Client: The target is the RNA-binding protein KhpA from the Microgenomates group: MKEFLEYIVKKLTDNPDKVVIEESTVDNQLILTLKIDKNDMGKVIGKEGKIISALRNLVKVAGMKEGKQIRVELLEA

The starting nanobody is: QVQLVESGGGLVQVGGSLRLSCVVSGSLSDDDSLGWYRQAPGKRREMVADILDEDIIAYAGSVKGRFTISRDNAKKTSYLQMNNVKPEDTGVYYCRLRQKRAYWGQGTQVTVSS

The two are predicted to dock like this:
């Protein structure tokens, strides 16, 4: 899942080499932290947040299969 | 008519803590974006932290680990907990609500002194 998300996010950005996705688990909650160049944040969020919401929904489906809750953090670099 | 009222700004020493509050008057939905931006003198207004929805939070890299955003939907209030403040955190802090369009508060000044 992390590798697929990394692939998609890199395609959305002008600075793909700065995209880093880290995952961690806290209390059965999977946190995906997307480190993204400051100038690419809007491209990943999308108009009215629609792109990042779609990405979150895709990773939530995978997390439900594993019984995990999913949180997404965006970190402006 | 939506109105945003910020409070909690002021003078704080380097390394200190401060909590900002923003009360939303009017309608607030779980999928509305509610967050904090700041503007230092001579700079453009930039994101500090934003709850885009229940499961998606954004932070500026410069504040990650020091600032925490939270939201109390029953009180229609956003909080920004500022810990370990630095001189570069000085500026006017604005609450921002995005529904179909963006609404801004009047701003509250935060000044970090040594």
């Amino acid at each position: 899942m992390k590798e697929f998300l990394e692939y998609i996010v890199k395609k959305l950005t002008d600075n793909p080499d700065k995209v880093v996705i880290e995952e961690s688990t806290v209390d059965n909650q999977l946190i995906l932290t997307l480190k993204i160049d400051k100038n690419d944040m809007g491209k990943v969020i999308g108009k009215e947040g629609k792109i990042i919401s779609a990405l979150r929904n895709l990773v939530k489906v995978a997390g439900m299969k594993e019984g995990k809750q999913i949180r997404v953090e965006l970190l402006e670099a | 008519q939506v109105q945003l009222v910020e409070s909690g700004g002021g003078l704080v020493q380097v390394g200190g803590s401060l909590r900002l509050s923003c009360v939303v008057s009017g309608s607030l939905s779980d999928d509305d974006s509610l967050g904090w931006y700041r503007q230092a003198p001579g700079k453009r207004r930039e994101m500090v932290a934003d709850i885009l929805d229940e499961d998606i939070i954004a932070y500026a890299g410069s504040v990650k680990g020091r600032f925490t955003i939270s939201r109390d939907n029953a009180k229609k209030t956003s909080y920004l907990q500022m810990n370990n403040v630095k001189p570069e955190d000085t500026g006017v802090y604005y609450c921002r609500l995005r529904q179909k369009r963006a609404y801004w508060g009047q701003g509250t000044q935060v000044t970090v002194s040594s």

Consultant: All structures and binding outcomes here are computed estimates, with no experimental test behind them.

Client: The first round is R98Y in CDR3, numbering sequentially along each chain. How does it fare?

Consultant: It is predicted to be severely damaging. Binder R98 lies against target E48, and with tyrosine there the nanobody has no reliable placement. A positive side chain plausibly suits that acidic neighbor, but the model cannot distinguish the cost of losing arginine from that of adding a rigid ring.

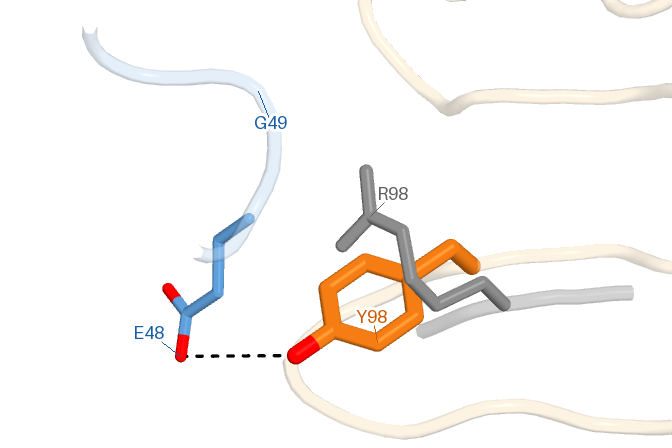
R98Y near target E48 and G49, with the old side chain gray, the new one orange and target residues blue. Dashes in these pictures mark polar contacts in a single prediction; the text counts only contacts that most of the models share.

Client: What about E54P+Y59D in CDR2?

Consultant: The calculation strongly disfavors the pair. Binder E54 only grazes target R71, while Y59 makes backbone hydrogen bonds with target L74 and E76. No dependable complex emerges afterward. Proline may distort the loop, or aspartate may weaken the strand pairing, but their effects cannot be separated.

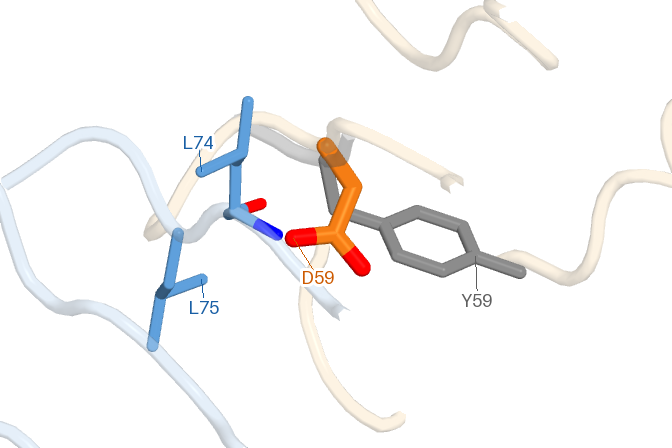
Y59D overlaid on the earlier pose, beside target L74 and L75.

Client: And L52F+A58S, also in CDR2?

Consultant: These are predicted to be very damaging too. Binder L52 rests on target I45 and A58 on target L74, both nonpolar contacts, and the variant's position becomes uncertain. The ring could be too bulky, or serine's hydroxyl poorly suited to a greasy surface.

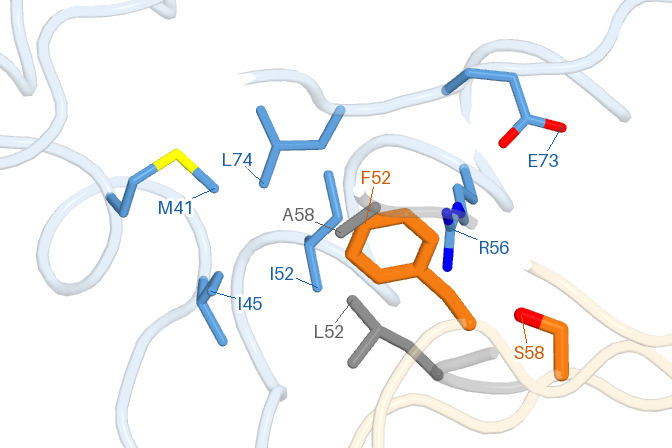
L52F+A58S among target M41, I45, I52 and L74.

Client: How does A58M+R98K compare?

Consultant: It is heavily disfavored, with no convincing docking. Methionine puts a longer chain where alanine meets target L74, while lysine keeps the charge near target E48 but changes its reach and shape. Keeping each residue's chemical class is apparently insufficient, though either mutation could be responsible.

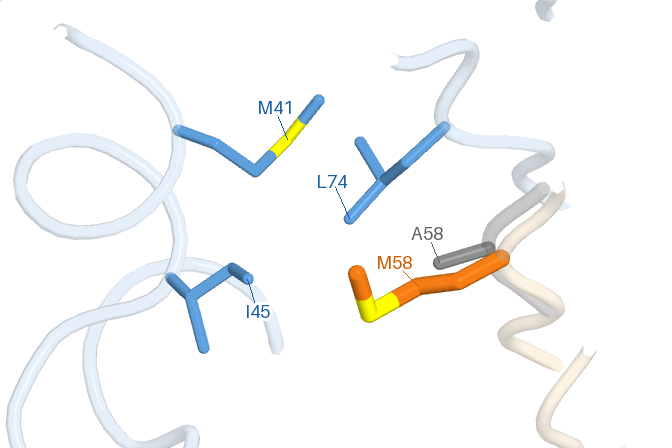
A58M beside target M41, I45 and L74.

Client: What happens with Y59F+R98L?

Consultant: This pair is predicted to be tolerated, with essentially no change, so the starting design remains the baseline. Binder F59 keeps the backbone bonds to target L74 and E76 and adds packing against target E73. L98 has no lasting target contact. That suggests both the tyrosine hydroxyl and the contact with target E48 are dispensable, although a gain could be masking a loss.

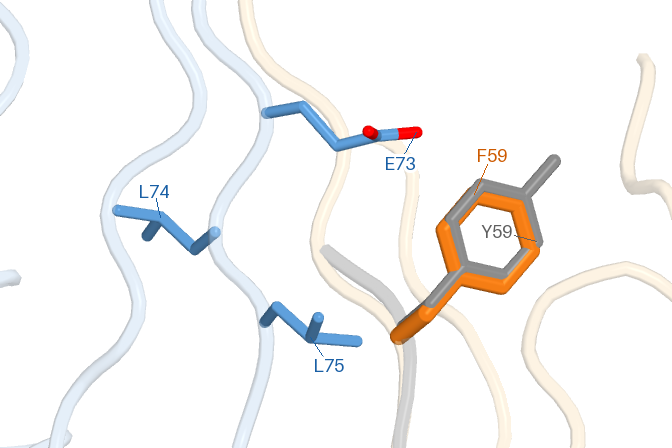
Y59F alongside target E73, L74 and L75.

Client: What does I56Y do in CDR2?

Consultant: It is predicted to be highly damaging. Binder I56 nestles among target I52, R56 and V72, and tyrosine leaves the model without a trustworthy arrangement. The likely reason is that this space fits a compact aliphatic group but cannot take a long aromatic one.

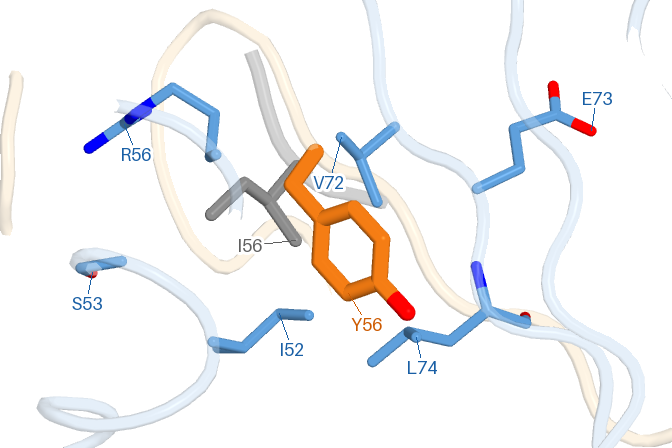
I56Y superimposed on the earlier pose, among target I52, S53, R56 and V72.

Client: And the CDR2 pair L52W+D53W?

Consultant: The calculation disfavors it by a wide margin. In the baseline, binder L52 touches target I45 and binder D53 forms a salt bridge with target R56. Two tryptophans add considerable bulk and remove that negative charge, either of which might explain why no clear binding mode remains.

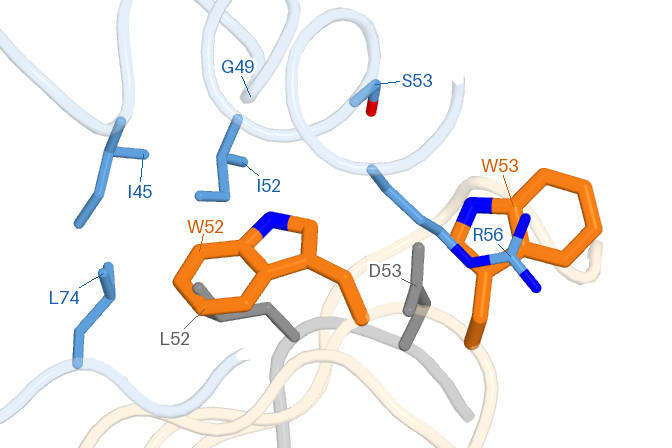
L52W+D53W near target I45, I52, S53 and R56.

Client: Where does D55E+I57L come out?

Consultant: It is strongly disfavored and cannot be placed reliably. In CDR2, D55 forms salt bridges with target R56 and K60 and a backbone bond with target V72, while I57 pairs its backbone with target V72 and L74. A longer acid or a differently branched neighbor may upset this closely fitted stretch.

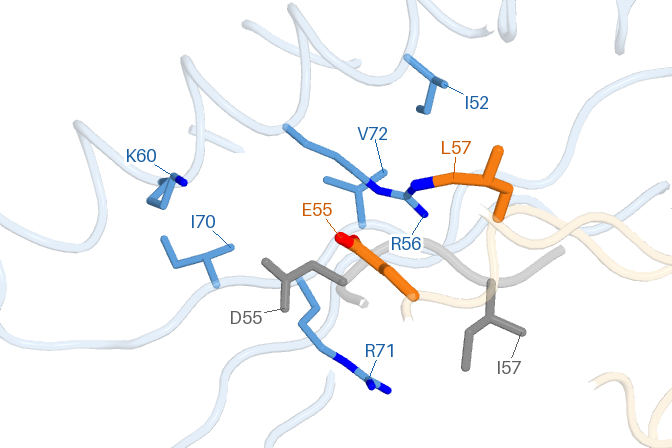
D55E+I57L with target R56, K60, R71 and V72.

Client: What about D55N+Y59F?

Consultant: Together they are predicted to be severely damaging, leaving no credible complex. Since Y59F appears in a tolerated pair, suspicion falls on D55N. Asparagine is about the size of aspartate but lacks the charge that complements target R56 and K60.

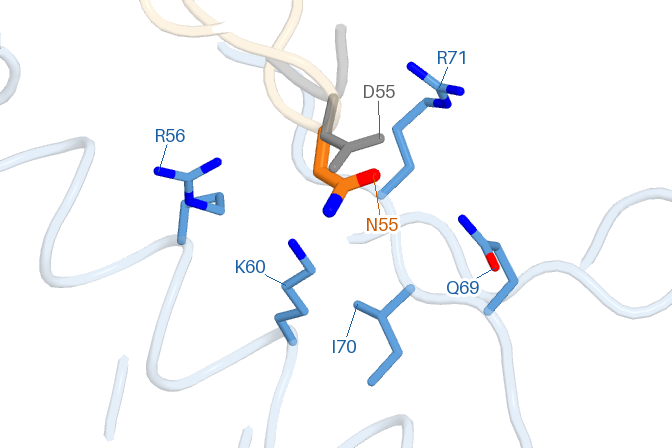
D55N near target R56, K60 and I70.

Client: How does D55G+R98E fare?

Consultant: It is sharply disfavored by the calculation, and the docking is unresolved. Glycine removes the binder's acid near target R56 and K60 and loosens the backbone, while glutamate brings a like charge toward target E48. Both are plausible liabilities.

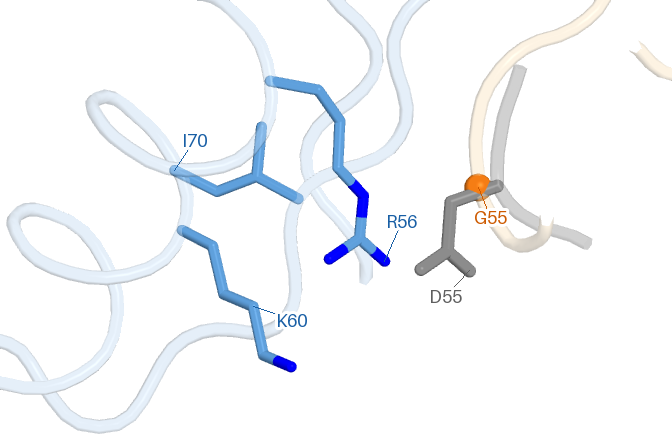
D55G beside target R56, K60 and I70.

Client: And A58G on its own?

Consultant: This mutation is predicted to be very damaging. It removes the methyl group that meets target L74, and the nanobody no longer settles into a definite position. Lost packing may matter, as may glycine's flexibility between two binder residues that hydrogen-bond to the target strand.

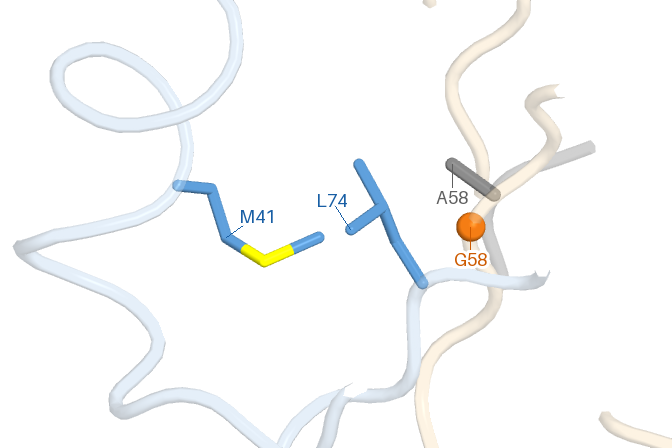
A58G next to target M41 and L74.

Client: What comes of I57F+Y59F?

Consultant: The pair is predicted to be advantageous and becomes the baseline. Both CDR2 positions keep their backbone bonds, while F57 gains packing on target R71 and F59 on target E73. The rings probably cover the hydrocarbon portions of those charged side chains, though neither mutation is isolated here.

Nearby contacts shift too. Binder D53 gains a hydrogen bond to target S53 and packing on target R56, and binder E54 forms a salt bridge to that arginine as D55 loses hold of it. Framework E46 loses its salt bridge with target K38.

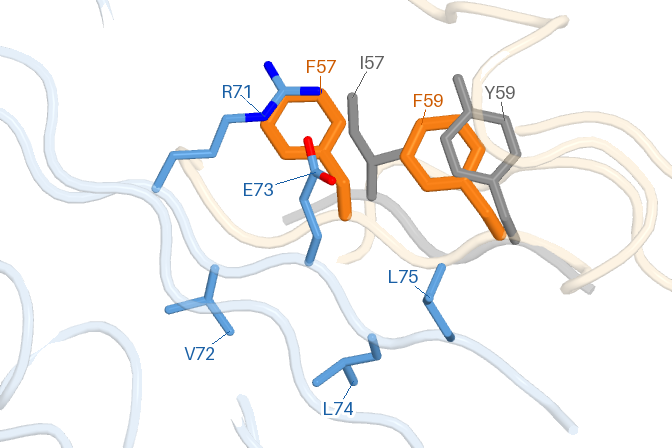
I57F+Y59F along target R71 through L75.

Client: From that baseline, what does F57L+F59Y do?

Consultant: It is disfavored, so both phenylalanines stay. Binder L57 still touches target R71 and the backbone bonds persist, but Y59 loses the packing on target E73. Binder D55 regains salt bridges to target R56 and K60, while the new contacts of binder D53 and E54 disappear. Because leucine at 57 allows a defined complex here, D55E looks the likelier cause of the earlier D55E+I57L result.

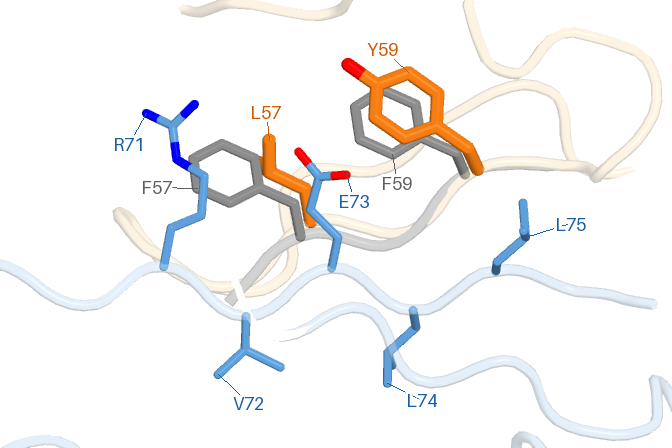
F57L+F59Y beside target R71, V72, E73 and L74.

Client: How about E54I in CDR2?

Consultant: The calculation favors it, and it is carried forward. Binder E54's salt bridge to target R56 goes, and isoleucine makes no steady contact in its place. Binder D53 also stops packing on target R56, and F59 on target E73. These contacts do not explain the improvement; an effect on the loop's shape is only a possibility.

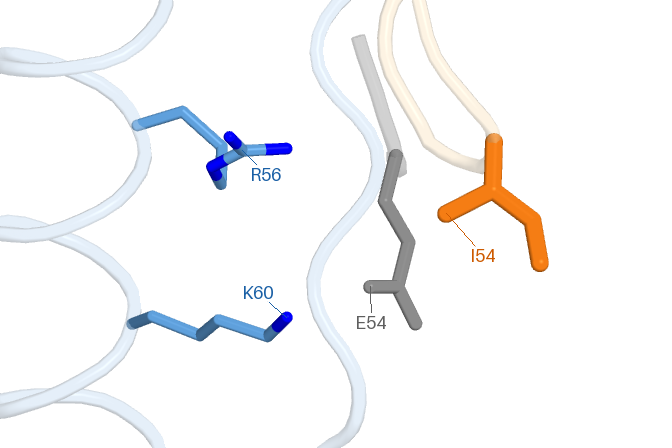
E54I near target R56 and K60.

Client: What is the outcome for F57R+F59V?

Consultant: They are predicted to be highly damaging, and the baseline stands. The two binder phenylalanines pair with the target strand through their backbones, with F57 also lying against target R71. Without them there is no reliable fit. Arginine might be repelled by target R71, and valine offers much less surface than a ring.

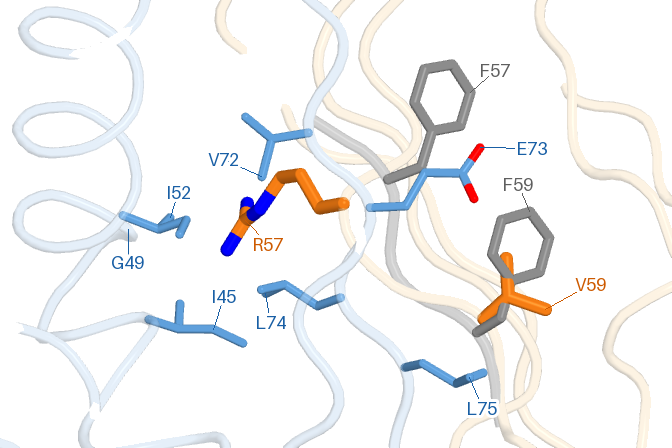
F57R+F59V overlaid on the earlier pose, with target V72, E73, L74 and L75.

Client: And I56V?

Consultant: That mutation is predicted to be advantageous and joins the baseline. Binder I56 contacts target I52, S53, R56 and V72 at this stage, whereas valine keeps only target I52 and R56. Taken with the tyrosine result, this suggests a tight site where a smaller branched side chain sits more comfortably, even though it touches less.

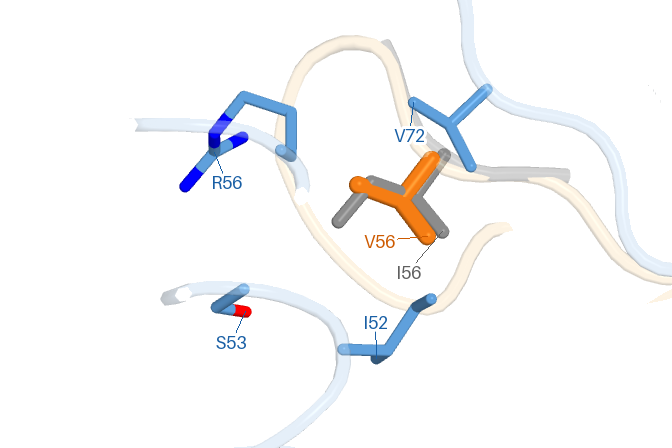
I56V among target I52, S53, R56 and V72.

Client: What does L52R+D55W give?

Consultant: It is strongly disfavored, with no well-defined complex. Arginine puts a charge where binder L52 meets the nonpolar target I45. Binder D55 now contacts the target only through its backbone bond to V72, but tryptophan could crowd or reshape that segment. The blame cannot be assigned to one mutation.

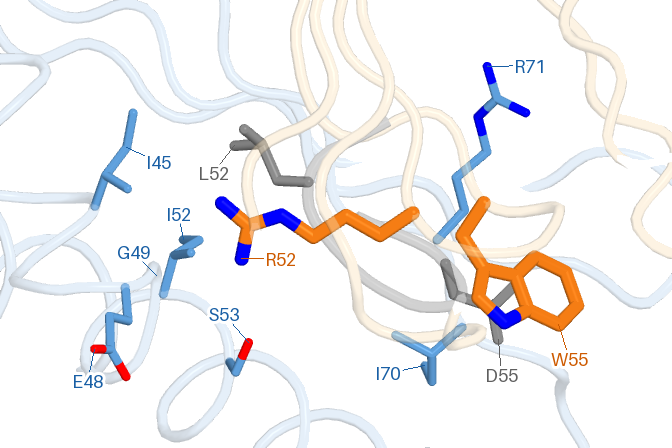
L52R+D55W laid onto the earlier pose, near target I45, I52, I70 and R71.

Client: How does A58F fare?

Consultant: It is predicted to be damaging, so alanine stays. In this baseline, binder A58 only brushes target M41 and L74. Phenylalanine packs against both and against target E76, and binder F57 gains contact with target E73. However, framework M47 loses target E76, and framework K64 loses its salt bridge to target E73. The ring seems to gain its contacts by displacing useful ones.

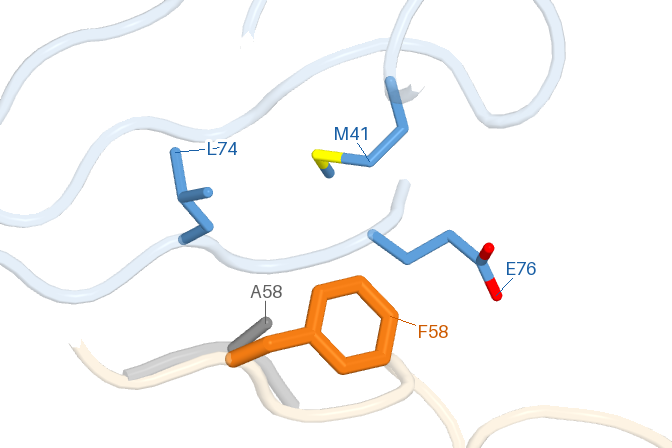
A58F with target M41, L74 and E76.

Client: And D53T+I54Y?

Consultant: The calculation heavily disfavors this pair, and it is not kept. Binder D53 has a hydrogen bond to target S53 and a salt bridge to target R56, whereas threonine scarcely reaches the arginine. Binder I54, which in this baseline makes a backbone hydrogen bond to target R56, gives way to a tyrosine bonded to target K60. Binder D55 recovers its salt bridge to target R56 and V56 reaches target V72, without making up the difference. Losing D53 is a plausible cause, but it is not isolated.

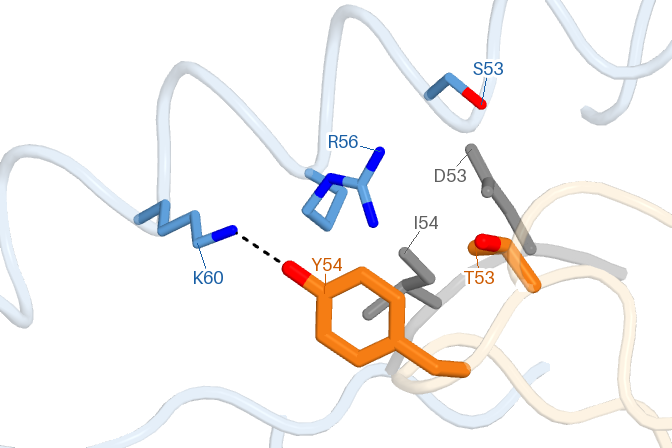
D53T+I54Y beside target S53, R56 and K60.

Client: Which design is best overall?

Consultant: The one carrying E54I+I56V+I57F+Y59F. It is strongly favored over the start, and its interface is predicted with confidence. Its sequence is: QVQLVESGGGLVQVGGSLRLSCVVSGSLSDDDSLGWYRQAPGKRREMVADILDIDVFAFAGSVKGRFTISRDNAKKTSYLQMNNVKPEDTGVYYCRLRQKRAYWGQGTQVTVSS

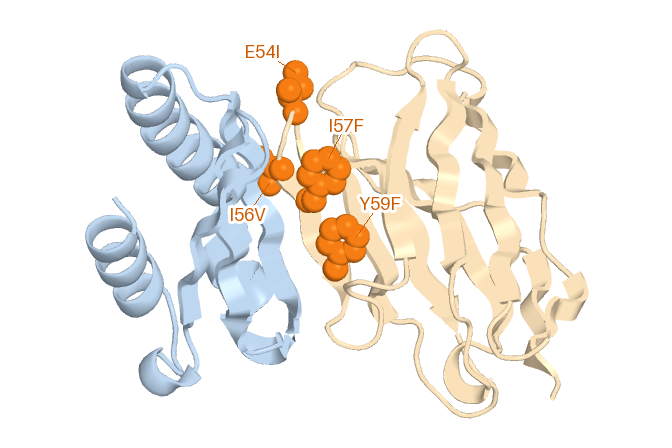
The final complex, with the target pale blue, the binder pale orange and side chains that differ from the start as orange spheres.

Client: So what does this target want from a binder?

Consultant: The predictions favor a binder that pairs its backbone with the target's strand, using positions 55, 57, 59 and 61 against target V72, L74 and E76. Along that stretch they prefer phenylalanines at 57 and 59 together, with F57 covering target R71. Between them, alanine at 58 does better than glycine or phenylalanine.

Toward the target's helices, they favor a small branched valine at 56 against target I52 and R56, and retain leucine at 52 on target I45 and aspartate at 53 for target S53 and R56. Isoleucine beats glutamate at 54 for unclear reasons. Aspartate stays at 55, since every replacement fares much worse, although always alongside another mutation. In the final model, framework E46, M47 and K64 add support at target K38, E76 and E73, respectively.

The predictions argue against large aromatics at binder 56 and 58, glycine at 58 and tyrosine at 98. Less directly, they warn against bulk or charge at 52 and against giving up either aspartate at 53 or 55. They favor side chains that fit around the backbone pairing, even when a larger one would touch more of the target.